# A minibinder against elongation factor P

The site on elongation factor P posed a problem of mixed chemistry. Its strands and loops set tyrosines, a leucine and a methionine beside acidic side chains, so a binder had to cover hydrophobic surface without stranding hydroxyls or charges.

Target sequence: MLSISDLKKGTVLKHSNEPFQVLSYSHSHMGRGGATVRVKVRGLISQTVLELSFKGNDKIDSADLARAKADYLYKDDHNAYFMEHDSYEQFSLPIEQVKDQLDFLKEGACVDVLIFEGKSVAISLPIKMEFDVEQTEPAVKGDTAQGSVTKSATLETGATIQVPIFVKTGDTIRVNTETREYVERVNN

Starting binder, 63 residues with two helices at the interface: MNFEDMTAEQIAKAIRVIELMIRKLKREGKDKKRLRKLEALARRLYRLLRQARREERRRGGGQ

The predicted pose of the binder on its target:
Amino acid sequence: MLSISDLKKGTVLKHSNEPFQVLSYSHSHMGRGGATVRVKVRGLISQTVLELSFKGNDKIDSADLARAKADYLYKDDHNAYFMEHDSYEQFSLPIEQVKDQLDFLKEGACVDVLIFEGKSVAISLPIKMEFDVEQTEPAVKGDTAQGSVTKSATLETGATIQVPIFVKTGDTIRVNTETREYVERVNN
Amino acid sequence: MNFEDMTAEQIAKAIRVIELMIRKLKREGKDKKRLRKLEALARRLYRLLRQARREERRRGGGQ
């Protein structure tokens, strides 16, 4: 059972027998009626995007989620394939459900899988992950008034992010996988 | 989907990744139980790969 104060980005609730994850929320403070929260949510099975509204006394069903560790194996045109650590059983998730997260996954990478009523419904990445920089653009001095704050870099996974100009091909960097932002360079 | 239902191409992809994981565990020198389990899985997948390739040749070759 969740309260309205639990409804923030990433929270998973149950709605119509499906786990829904909060994408965004807005909160208003009302005198007599208490706080009201409006949330934009995505169904983790259906991919349906809805807007829900809750008030202070509303019952908000929690989704009973189990977590397991899994390794990312490979993908095809329709699915990404994973193997659970303990059972070594393979499972798959639709590409459209996980495609943005796959930008940050190397084959063999360990992820959490979220399980709802015995069914694998989502993966969860560490908030911060480290990547080798495969390629960077040279700093473009003539195109910025400040003389280059950021430039494009391609990670070993194929994802493209903005990095400070001092980052070079071959560097290892830490990236926030939720915001897709550079955090720091990892020196070794 | 279990590994027995995969095409030869899919099995080959899985083997490649599992071999990478095995090499990593050998370098790190930890989790020997997992290493043994992955090595056993790799052996099973190589058998399944040969079987899948044979089946695909039979369907294409008309035997």

All structures and outcomes here were computed, and none was tested experimentally. A script chose the mutations, making each candidate from the best design so far, the incumbent, against which it was then judged. Below, residues numbered up to 63 belong to the binder, and higher numbers to the target.

1. Ala14Leu and Val17Leu enlarged two residues of the first helix, where Ala14 rested on the target's Tyr74 and Val17 on Leu73 and Glu107. Following these mutations, the binder was predicted to bind far less tightly. It could not be placed reliably on the target, perhaps because this helical face lay too close to accommodate the leucines.

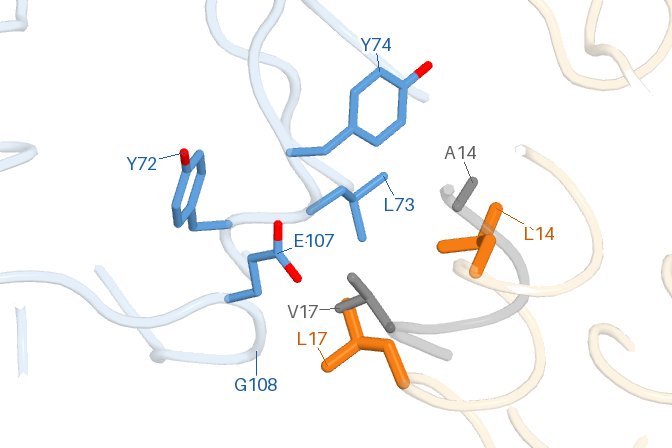
Ala14Leu and Val17Leu near target Leu73, Tyr74 and Glu107, with old side chains gray, new ones orange and target residues blue. Here and below, any dashes link polar atoms that lie close in one sampled model; the text counts only contacts that most of the models share.

2. Gln10Glu, Ala14Pro and Val17Ile altered the same face, where Gln10 and Ala14 met Tyr74, and Val17 met Leu73 and Glu107. In this variant, predicted recognition of the target was much poorer. Ile17 kept the valine's partners, but Glu10 lost its hold, Pro14 only grazed the surface, and the contacts of Phe3 and Met6 disappeared. Proline, lacking an amide hydrogen, may have disturbed the helix.

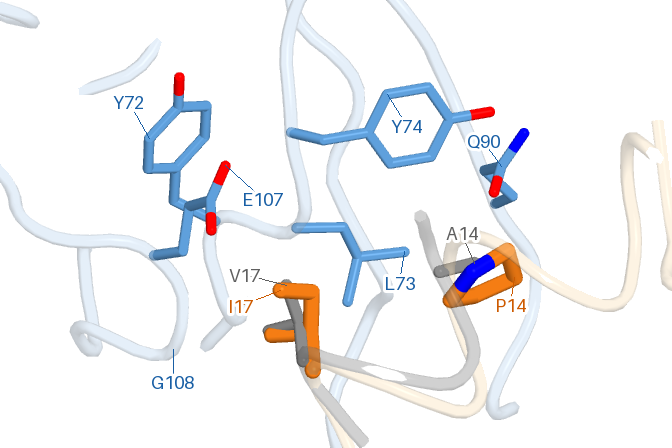
Ala14Pro and Val17Ile beside target Leu73, Tyr74, Gln90 and Glu107.

3. Phe3Trp and Met6Arg changed the N-terminal loop, where Phe3 touched Gln90 and Met6 touched Tyr74 and Gln90, while Lys37Phe replaced a second-helix neighbour of Tyr88. Modelled in complex, the variant seemed little different as a binder, and the incumbent stayed. Trp3 added Leu73 and Phe37 kept Tyr88, but Arg6 made only glancing contacts and Leu38 left Tyr88. Gains and losses may have cancelled.

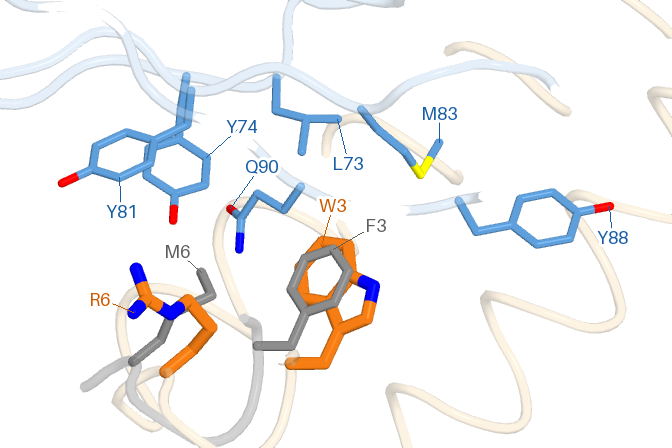
Phe3Trp and Met6Arg with target Leu73, Tyr74, Tyr81 and Gln90.

4. Phe3Trp came with Arg34Phe and Lys37Glu. Phe3 had lain against Gln90 and Lys37 against Tyr88, while Arg34, in the second helix, formed a salt bridge with Asp71 and leaned on His85. For this variant, computed binding strength shrank sharply, and no dependable complex emerged. Trading two positive side chains for a neutral and a negative one probably suited this acidic site poorly.

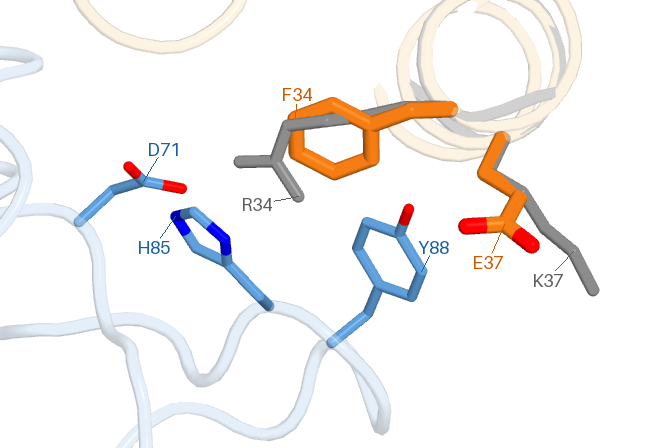
Arg34Phe and Lys37Glu, laid onto the incumbent's pose, with target Asp71, His85 and Tyr88.

5. Gln10Leu and Lys13Arg replaced first-helix residues lying on Tyr74, and Leu41Ile a second-helix residue on Met83. Together they tended to worsen predicted binding. Leu10 stayed on Tyr74, but Arg13 merely brushed Lys75, and Ile41 shifted to Tyr88. Losing the lysine's aliphatic stem from the tyrosine ring, or the leucine from Met83, could explain the decline.

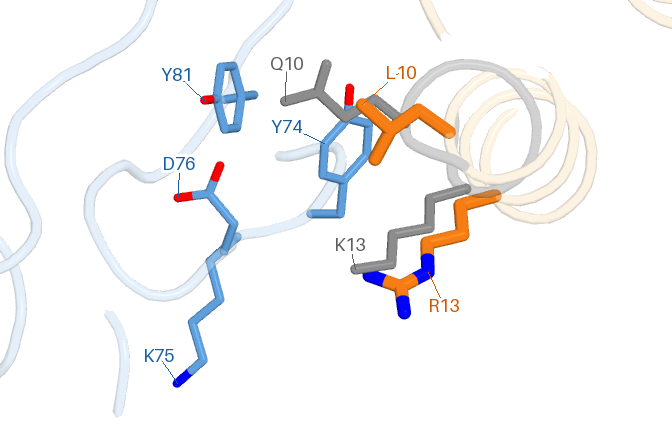
Gln10Leu and Lys13Arg near target Tyr74, Lys75 and Tyr81.

6. Ala14Gly, Arg34Leu and Lys37Gln removed the methyl group on Tyr74, the arginine at Asp71 and His85, and the lysine on Tyr88. Following these mutations, the binder was expected to hold the target far less tightly. Its position was uncertain, but glycine might have loosened the helix, and leucine could not replace a salt bridge.

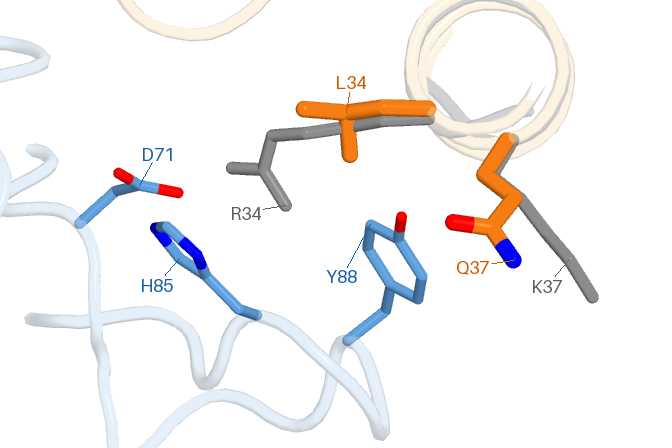
Arg34Leu and Lys37Gln, superimposed on the incumbent's pose, with target Asp71, His85 and Tyr88.

7. Asn2Arg and Gly61Ile lay in loops at opposite ends of the binder, where neither original residue had a lasting target contact. In this variant, predicted recognition was essentially intact, and the incumbent was kept. Neither new side chain engaged the target, which probably explained the indifference.

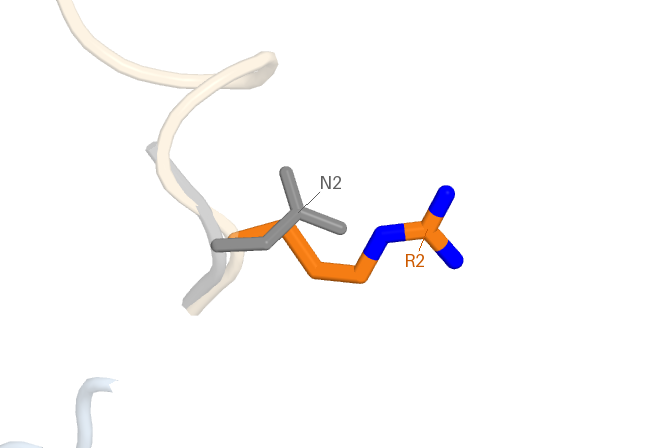
Asn2Arg, with no target residue near enough to draw.

8. Val17Asn put an amide where valine met Leu73 and Glu107, and Leu38Ala shortened a second-helix side chain resting on Tyr88. The modelled variant appeared to be a much weaker binder and had no trustworthy placement. Giving up hydrophobic packing on both helices at once was a plausible cause.

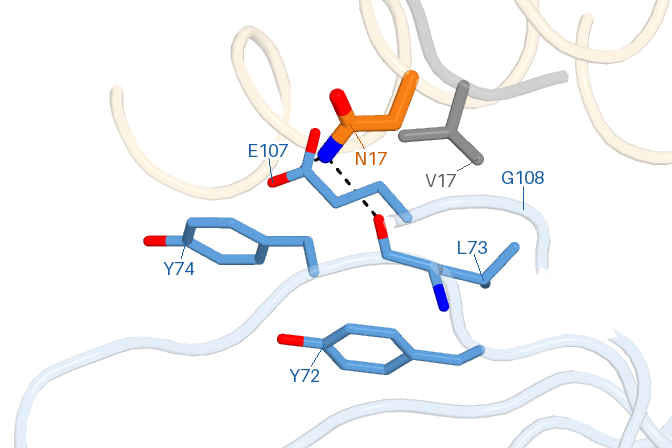
Val17Asn beside target Leu73, Tyr74 and Glu107.

9. Phe3Val, Met21Gln and Arg34Pro changed the ring on Gln90, the first-helix methionine against Asp71 and Gly108, and the arginine at Asp71 and His85. For this variant, predicted binding strength fell steeply. There was no reliable complex to inspect, though proline would have forfeited the salt bridge and might have strained the second helix.

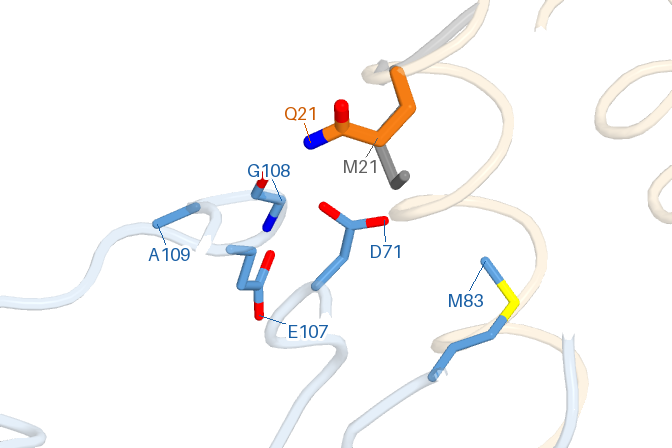
Met21Gln, laid onto the incumbent's pose, with target Asp71, Met83 and Gly108.

10. Ala14Phe and Arg34His put rings in place of the alanine on Tyr74 and the arginine at Asp71 and His85. The pair greatly worsened computed binding. Phe14 lay on Leu73 and Gln90, His34 hydrogen-bonded to His85 and Tyr88, and Ile18 reached Met83. However, the salt bridge vanished, as did the packing of Met6 and Gln10, suggesting that the new contacts were a poor exchange for those at Tyr74 and Asp71.

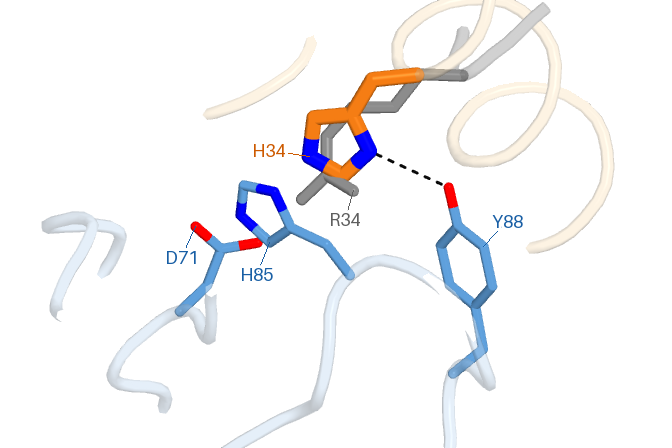
Arg34His with target Asp71, His85 and Tyr88.

11. Met21His, Lys37Gln and Leu38Ile replaced the methionine on Asp71 and Gly108 and two neighbours of Tyr88. Following these mutations, far looser binding was predicted, with no well-defined arrangement of the chains. Possibly the rigid histidine or the β-branched isoleucine fitted poorly where a more adaptable side chain had been.

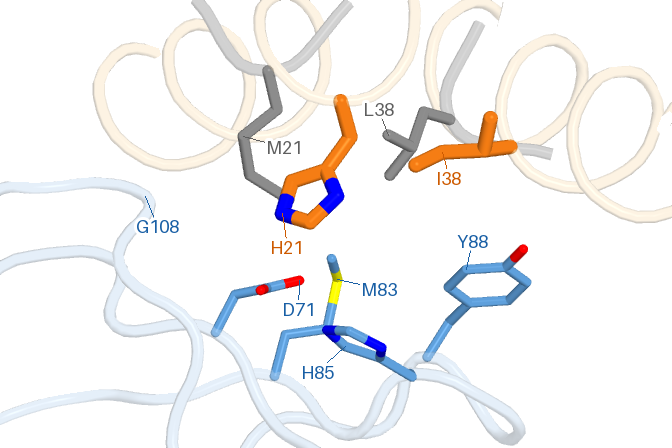
Met21His and Leu38Ile near target Asp71, Tyr88 and Gly108.

12. Ala14Ile and Leu38Pro altered one residue on each helix, previously touching Tyr74 and Tyr88 respectively. In this variant, modelled recognition was far poorer. The binder found no convincing position, so crowding by Ile14 and helix distortion by Pro38 remained only likely explanations.

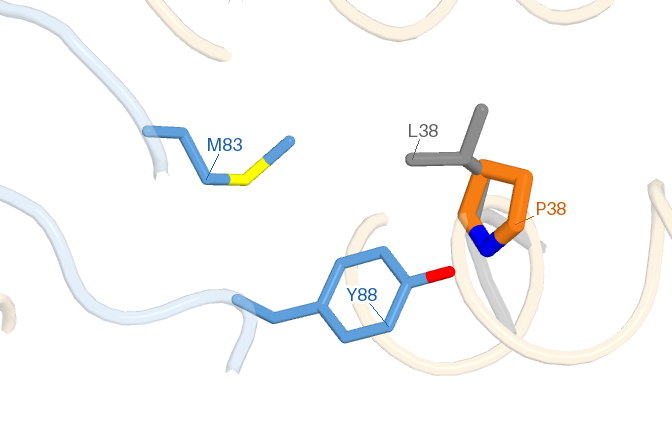
Leu38Pro, superimposed on the incumbent's pose, with target Met83 and Tyr88.

13. Phe3Trp enlarged the loop ring on Gln90, and Leu20Met changed a first-helix residue with no persistent target contact. Modelled with the target, this variant seemed a stronger binder and became the incumbent. Trp3 spread across Leu73, Met83 and Gln90 and hydrogen-bonded to the Tyr88 backbone. Met20 only skimmed Glu107 and Gly108, and Gln10 gained a hydrogen bond to Tyr81. The indole's broader face and NH donor plausibly helped, although tryptophan was never tried alone and had brought no net gain with its partners in candidates 3 and 4.

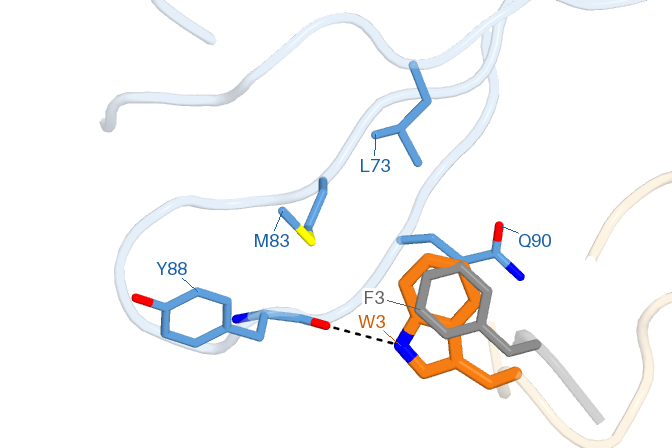
Phe3Trp among target Leu73, Met83, Tyr88 and Gln90.

14. Met1His, Lys37Asn and Leu41Val were made in the new incumbent, where the terminal Met1 lay on Gln90 and both Lys37 and Leu41 on Tyr88. This combination tended to improve predicted binding and was carried forward. His1 scarcely reached Gln90, while Asn37 and Val41 stayed against Tyr88, the asparagine adding a hydrogen bond. Gln10 gained a backbone hydrogen bond with Tyr74, and Arg44 a salt bridge with Glu89. Shorter side chains may have let the second helix settle closer.

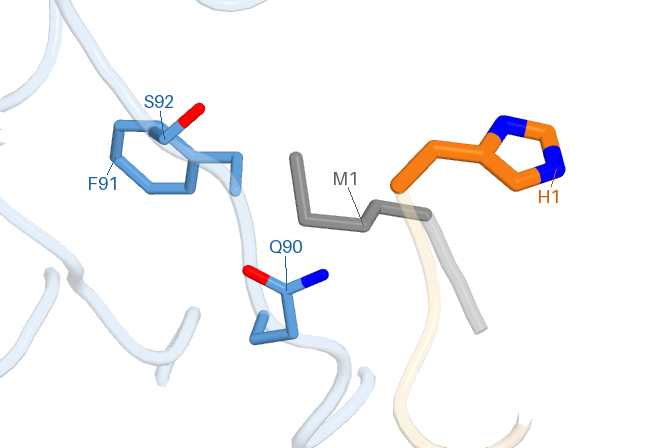
Met1His beside target Gln90, Phe91 and Ser92.

15. Asn2His, Ala14Thr and Ile18Asn changed an asparagine that now made a backbone hydrogen bond with Gln90, an alanine lightly touching Leu73 and Tyr74, and a first-helix isoleucine on Met83. For this variant, expected binding strength dropped heavily. His2 disengaged, and Thr14 and Asn18 made only marginal contacts. Trp3 lost Leu73, the Arg44 salt bridge broke, and Gln10 exchanged its hydrogen bond with Tyr74 for simple packing. Extra bulk at 14 or polarity at 18 may have unsettled the wider interface.

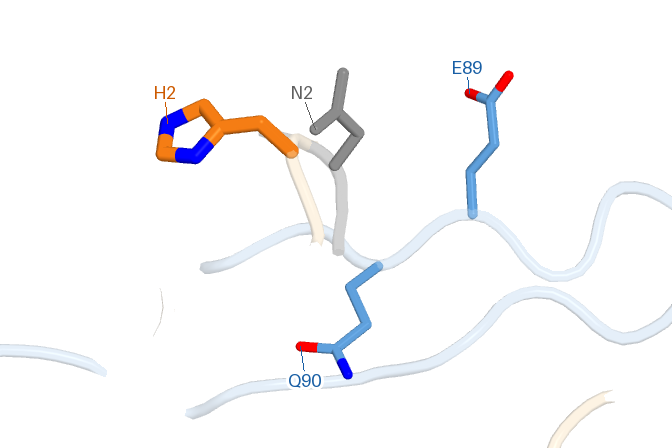
Asn2His near target Glu89 and Gln90.

The best design overall was candidate 14, carrying Met1His, Phe3Trp, Leu20Met, Lys37Asn and Leu41Val. It was predicted to bind far better than the starting design, and its interface was modelled with confidence.

Final sequence: HNWEDMTAEQIAKAIRVIEMMIRKLKREGKDKKRLRNLEAVARRLYRLLRQARREERRRGGGQ

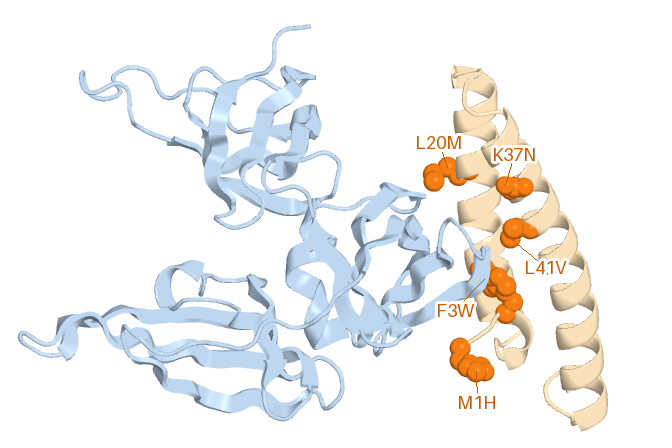
The final complex, with the target pale blue, the binder pale orange and side chains that differ from the start as orange spheres.

For this target, the predictions favored a hydrophobic contact surface supported by hydrogen bonds and salt bridges. In the binder's N-terminal loop, that meant a broad aromatic donor, Trp3, over Leu73, Met83 and Gln90, with Met6 against Tyr74. On the first helix, Gln10 and Lys13 engaged Tyr74, position 14 remained a small alanine, and the nonpolar Val17, Ile18 and Met21 covered Leu73, Met83 and Gly108. On the second, the short amide of Asn37 and the aliphatic Leu38 and Val41 gathered around Tyr88. Arg16, Arg34 and Arg44 paired with the target's Glu107, Asp71 and Glu89 respectively.

The predictions disfavored helical prolines, polar replacements for the first helix's hydrophobic contacts, and every candidate that altered Ala14, Val17, Met21, Arg34 or Leu38. Because mutations always came in groups, no single position's contribution was isolated, but the favored designs preserved those residues while varying the N-terminal loop and the side chains at 37 and 41.